Researcher: The target is a pectinesterase inhibitor domain-containing protein from rosids, possibly just one domain of it, and the binder is a nanobody.

The target sequence is: MATTVLKNATDNLNYIEGLIKQTPDPQQERALADCAELYIPVVKYVLPQAIEALSRGHYGFAKYNIADVGKQADNCEKGFSGSSAKSPLTDRNKLVRNLSDIVVAIINVLVKG

The starting design is: QVQLVESGGGSVQAGGSLRLSCAASGSTSGILSMGWYRQAPGKQRELVAAIYSLGSTSYADFVKGRFTISRDNAKNTVYLQMNSLKPEDTAVYYCKAFQSNFGSGFSAYDYWGQGTQVTVSS

Modelled complex:
Amino acid sequence: MATTVLKNATDNLNYIEGLIKQTPDPQQERALADCAELYIPVVKYVLPQAIEALSRGHYGFAKYNIADVGKQADNCEKGFSGSSAKSPLTDRNKLVRNLSDIVVAIINVLVKG
Amino acid sequence: QVQLVESGGGSVQAGGSLRLSCAASGSTSGILSMGWYRQAPGKQRELVAAIYSLGSTSYADFVKGRFTISRDNAKNTVYLQMNSLKPEDTAVYYCKAFQSNFGSGFSAYDYWGQGTQVTVSS
Repeated sequence: MATTVLKNATDNLNYIEGLIKQTPDPQQERALADCAELYIPVVKYVLPQAIEALSRGHYGFAKYNIADVGKQADNCEKGFSGSSAKSPLTDRNKLVRNLSDIVVAIINVLVKG
Repeated sequence: QVQLVESGGGSVQAGGSLRLSCAASGSTSGILSMGWYRQAPGKQRELVAAIYSLGSTSYADFVKGRFTISRDNAKNTVYLQMNSLKPEDTAVYYCKAFQSNFGSGFSAYDYWGQGTQVTVSS
């Protein structure tokens, strides 16, 4: 499940790149650039570290990092709130958030059991 | 590779003004934003202001209305005009450039200047 979060975060980053190259709108470019700055560390460092921690039984560290991924998806989405245009990333951010929440819930079951 | 050189820091009395400059050189294609961060002793580095490649700007809540970020594209230089300075603004100010190369496996580079000291006396 954590590798599914990584795949979706990676797909979002690819999608953000395409939008940055196409947009003429300065406000949308700002919000998209901010999202890239949030998602790149998630894909390159945060999720790989959490996946490694899960393999070693370090559930507290893994849970913290995966919850942080959900926060970054929310922060990306919030960056569009100053624009009259609807966020182009809403469904994609929601999916990353929901998958992150599912992984955290699974980790909580593992710790209790 | 991008190199950033800051200038314009120094000491000033409360209520005074300073103008910081950050000149970017090297391979500047793909810079999505440039901006200023600051770090006071014992505190985390925090965003002050950023300017994006299409010209929009972003400001931290604590500096809005007092500071203005601007850019001279011909010189690849970003400026921070700092007015109505307070002792709380005392910090090392760092220029940052965010360059992204999505086509190379999401390579991204945060380039930082060496920092310039701003000291505001009461």

Where is the site?

Modeller: It is a mostly helical surface where the target's nonpolar I20, A33, A36 and I40 lie among acidic E17, E29, D34 and E37, with a loop carrying P24 at one edge. Numbering runs sequentially along each chain, without an antibody scheme. All structures and changes in binding here are predictions, not measurements.

Researcher: Call the best design so far the parent. What do the binder substitutions L32D and T57W do together?

Modeller: They are predicted to be very harmful. In the parent, CDR1's L32 rests against target I20 and A33, while CDR2's T57 only grazes target R30. The new design has no reliable pose. Burying a charge could be costly, as could adding tryptophan's bulk, but the two cannot be separated.

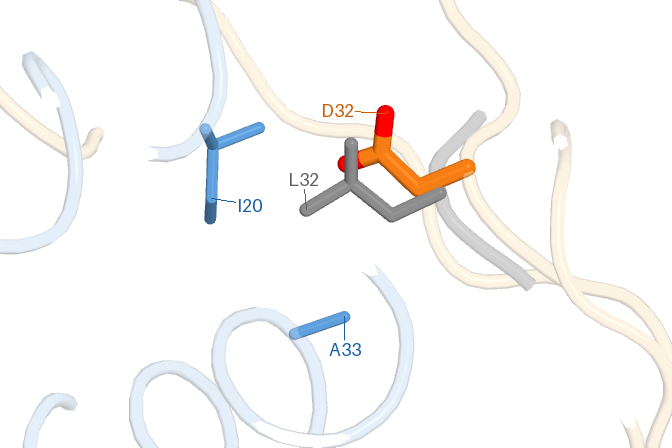
L32D overlaid on the parent's pose near target I20 and A33, with the old side chain gray, the new one orange and target residues blue. Each close-up shows one of several predicted models, with close polar atoms joined by dashes; the description keeps to bonds found in a majority of the models.

Researcher: What about L54Y with F102Y?

Modeller: The pair ranks far worse, with no dependable pose. CDR2's L54 normally sits against target P24, P26 and E29, and CDR3's F102 against target E17, I20 and A36. A larger ring at 54 or an added hydroxyl at 102 might disturb that packing.

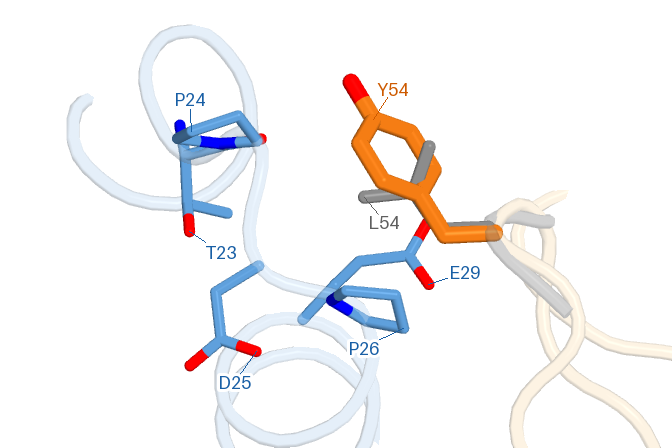
L54Y overlaid on the parent's pose near target P24, P26 and E29.

Researcher: And F98L, in CDR3?

Modeller: The modelled interaction gets stronger, making this the parent. Phenylalanine contacts target A36 and E37, whereas leucine contacts A33 and E37. Binder F106 also loses its packing on target L13 and N14. Leucine may settle more comfortably against the helix, though the contacts alone don't explain the gain.

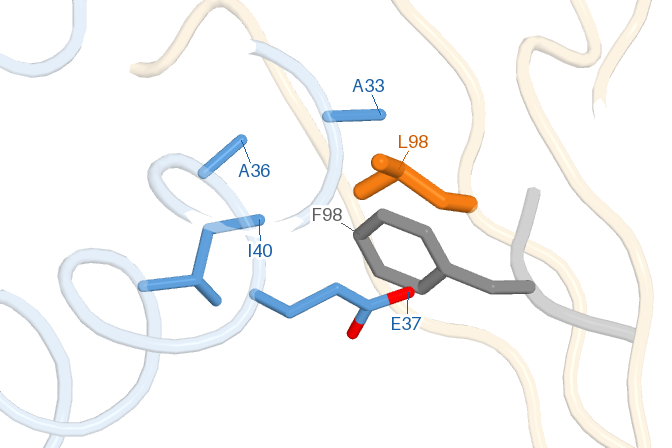
F98L beside target A33, A36, E37 and I40.

Researcher: How do T57Q and K96H fare?

Modeller: The predicted effect is strongly negative. In this parent, T57's backbone hydrogen-bonds to target R30, and CDR3's K96 forms a salt bridge with target E37. The design's placement becomes uncertain. Histidine is shorter and mostly neutral, so it probably cannot sustain that bridge, but T57Q may contribute too.

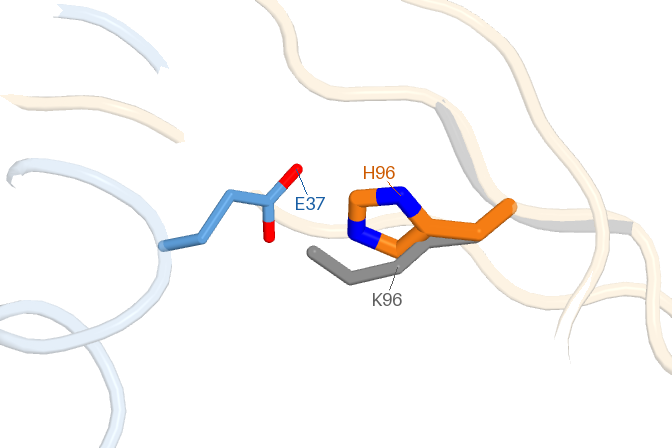
K96H overlaid on the parent's pose near target E37.

Researcher: What happens with L32I?

Modeller: It is predicted to be helpful and is carried forward. Both side chains pack on target I20, so the differences lie elsewhere. Binder S100 and the backbone of N101 gain hydrogen bonds to target E17, while T57 loses its bond to target R30. Isoleucine's earlier branching may shift the binder enough to bring CDR3 onto E17.

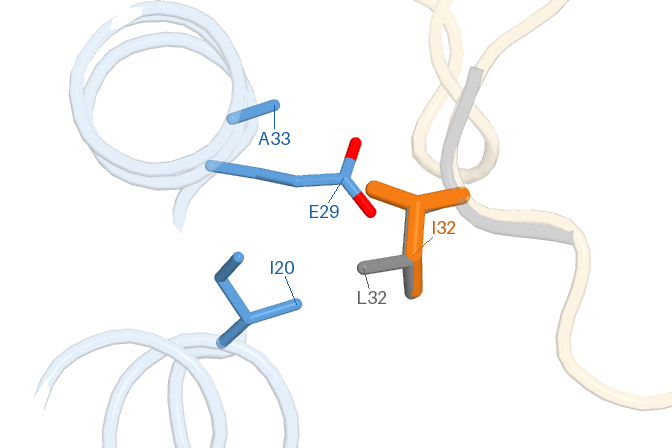
L32I beside target I20, E29 and A33.

Researcher: And S53H, in CDR2?

Modeller: That ranks worse. Like serine, histidine hydrogen-bonds to target E29 through both backbone and side chain. However, binder S100 and N101 lose their contacts with target E17, suggesting that fitting the larger residue costs something across the interface.

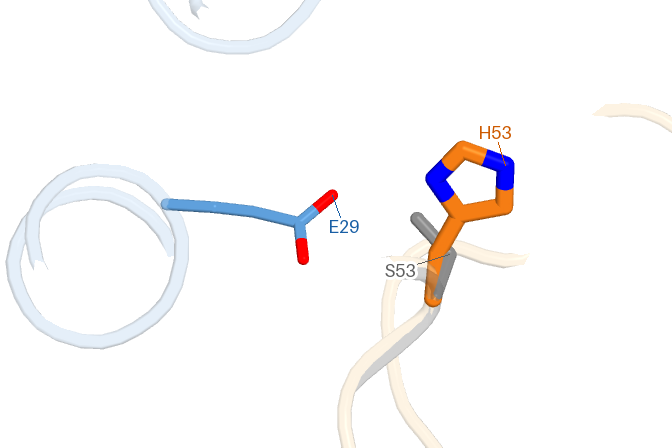
S53H beside target E29.

Researcher: What does K96Y do?

Modeller: The modelled interaction gets weaker. Tyrosine packs against target E37 where lysine made a salt bridge. Binder Y52, L98 and D110 gain packing contacts, but these apparently do not repay the lost charge pairing.

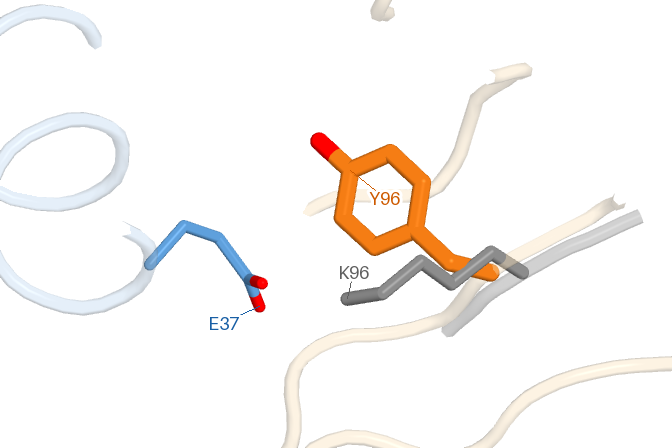
K96Y beside target E37.

Researcher: How about Y52H?

Modeller: It is predicted to be very harmful. This CDR2 tyrosine lies against target R30 and A33 and hydrogen-bonds to D34. With histidine, no convincing pose emerges, perhaps because the shorter ring cannot provide both the packing and the reach.

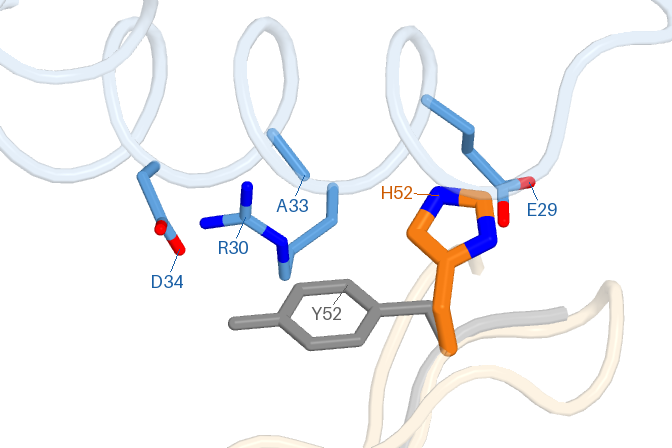
Y52H overlaid on the parent's pose near target R30, A33 and D34.

Researcher: And S53R together with D110E?

Modeller: The predicted effect is negative. Arginine replaces serine's side-chain hydrogen bond to target E29 with a salt bridge and also bonds to the backbone of target I20. In CDR3, D110 only brushes target K44, whereas glutamate packs on target I40 and approaches the like-charged E37. Binder L98 also loses target A33. Repulsion may outweigh the new contacts, though neither substitution is isolated.

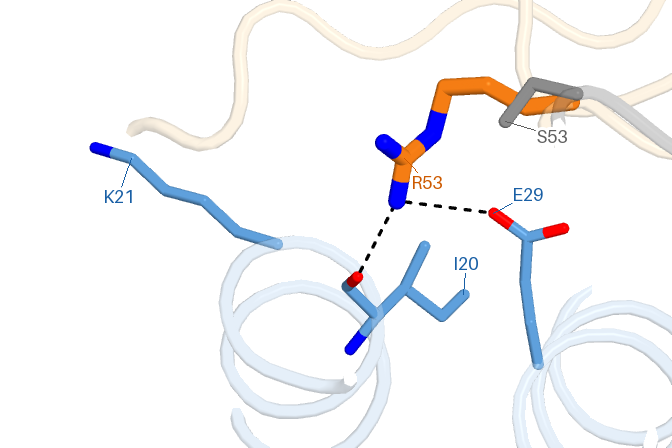
S53R beside target I20, K21 and E29.

Researcher: What about G103M, in CDR3?

Modeller: It ranks far worse and has no trustworthy pose. The glycine scarcely meets target E17, so lost contacts explain little. The loop may need glycine's backbone freedom or its lack of bulk.

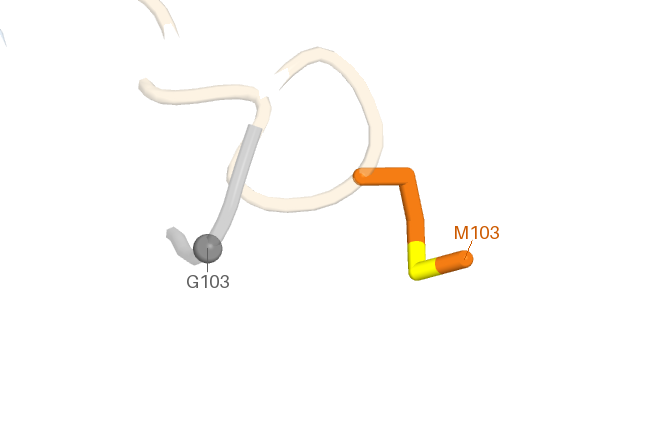
G103M overlaid on the parent's pose, with no target residue close enough to draw.

Researcher: And S56N?

Modeller: The modelled interaction gets much weaker. This CDR2 serine nestles against target P26 and hydrogen-bonds to its backbone. Asparagine leaves the pose unresolved. It can also donate hydrogen bonds, but its longer side chain may not fit so close to the target.

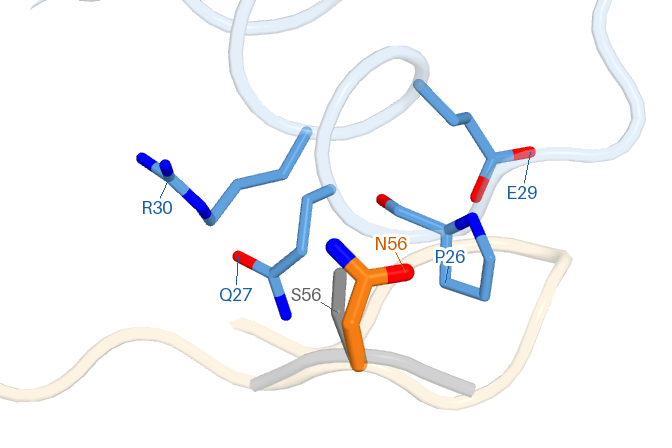
S56N overlaid on the parent's pose near target P26, Q27, E29 and R30.

Researcher: What does I32F do?

Modeller: Its predicted effect is strongly negative. Isoleucine packs on target I20, while the phenylalanine design has no reliable placement. Since leucine also fits here, the space seems to suit a medium aliphatic side chain better than a ring.

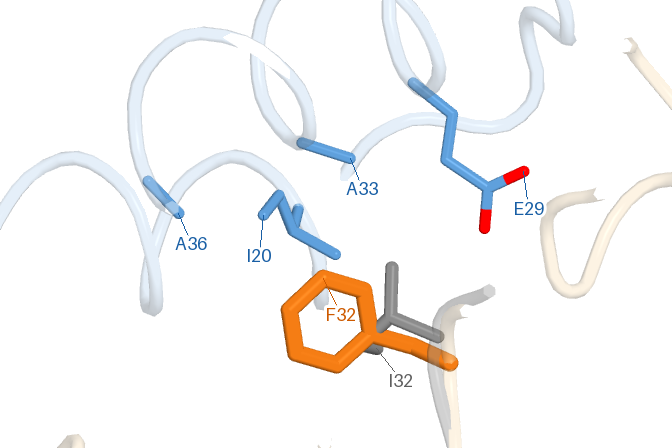
I32F beside target I20, E29, A33 and A36.

Researcher: And L98M?

Modeller: That is predicted to be very harmful. Leucine packs on target A33 and E37, but methionine yields no credible pose despite its similar size and nonpolar character. Its flexible, unbranched chain may pack less firmly, though the contacts cannot settle this.

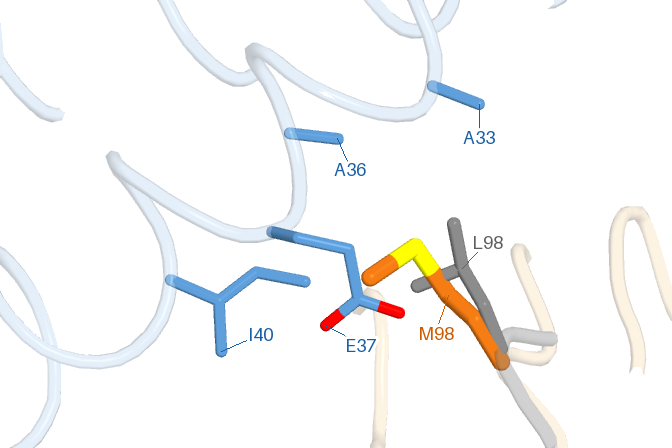
L98M overlaid on the parent's pose near target A33, A36, E37 and I40.

Researcher: How do S100G and Y109T fare, both in CDR3?

Modeller: They are predicted to be harmless, with about the same ranking, and the parent stays. Glycine gives up serine's hydrogen bond and packing with target E17. Position 109 remains peripheral, skimming target K44 as tyrosine and I40 and K44 as threonine. Neither original side chain looks essential, unless the effects cancel.

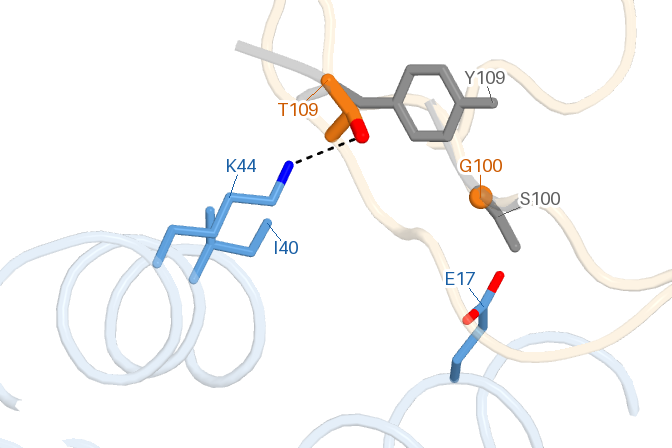
S100G and Y109T beside target E17, I40 and K44.

Researcher: What about L98Y with G105T?

Modeller: This design ranks better and becomes the parent. Where leucine reached target A33 and E37, tyrosine also covers I20, A36 and I40 and hydrogen-bonds to E17. CDR3's G105 lightly touched target N14 and E17, and threonine makes no lasting contact. Binder S33 gains a hydrogen bond to target E37, and the backbone of A108 gains one to target K44. Tyrosine's ring and hydroxyl plausibly suit this nonpolar patch with its acidic rim, but T105 could also help by shaping the loop.

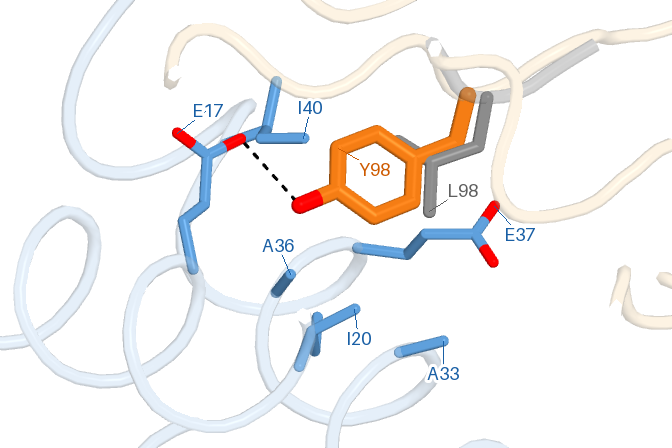
L98Y beside target E17, I20, A33, A36, E37 and I40.

Researcher: And Y98K?

Modeller: The modelled interaction gets far weaker, with no dependable pose. Lysine might seem suited to target E17 and E37, but it removes the ring spanning I20, A33, A36 and I40, and probably puts a charge against that nonpolar surface.

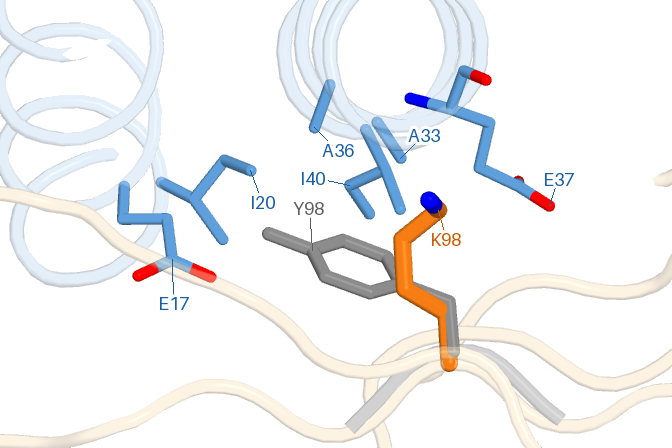
Y98K overlaid on the parent's pose near target E17, I20, A33, A36, E37 and I40.

Researcher: What happens with L54V?

Modeller: It ranks far worse. Leucine packs on target P24, P26 and E29, and its backbone hydrogen-bonds to E29. Valine gives no settled pose, possibly because it is too short to reach the prolines.

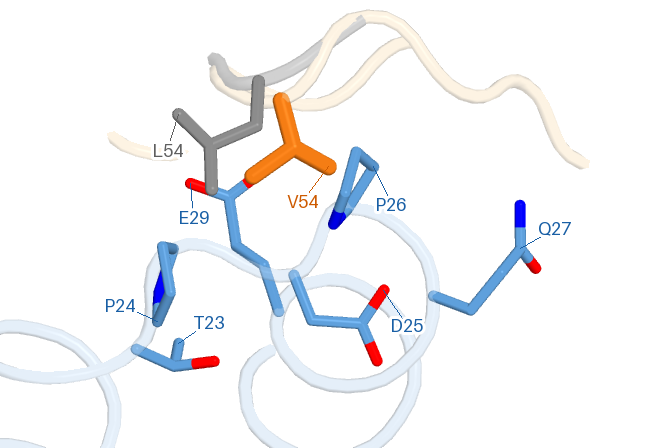
L54V overlaid on the parent's pose near target P24, P26 and E29.

Researcher: Which design is best overall?

Modeller: The one carrying L32I, F98Y (by way of leucine) and G105T. It ranks far better than the start, and its predicted interface is moderately confident.

Its sequence is: QVQLVESGGGSVQAGGSLRLSCAASGSTSGIISMGWYRQAPGKQRELVAAIYSLGSTSYADFVKGRFTISRDNAKNTVYLQMNSLKPEDTAVYYCKAYQSNFGSTFSAYDYWGQGTQVTVSS

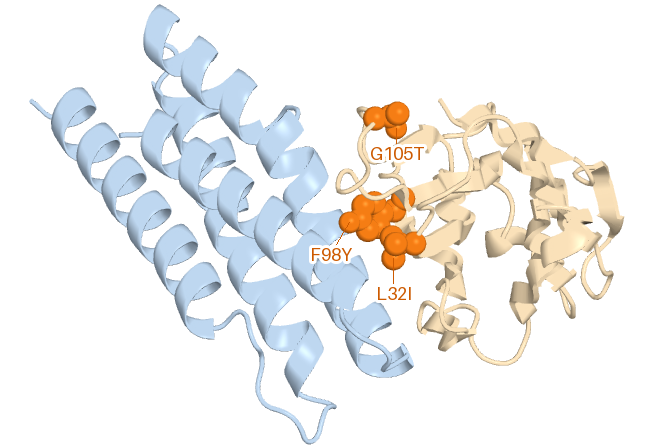
The final complex, with the target pale blue, the binder pale orange and side chains that differ from the start as orange spheres.

Researcher: What does this target want from a binder?

Modeller: The predictions favor covering the target's nonpolar patch while pairing with the acids around it. On the binder, that means a medium aliphatic residue at 32, preferably isoleucine, against target I20, and tyrosine at 98, seen alongside T105, spanning the patch to target E17. A positive charge at 96 suits target E37. In CDR2, they favor tyrosine at 52 for target D34, leucine at 54 for the prolines, and small serines at 53 and 56 for target E29 and P26.

They argue against a ring at 32, methionine or lysine at 98, shorter side chains at 52 or 54, and added bulk at 53, 56 or 103. More tentatively, they also disfavor bringing a negative charge close to target E37.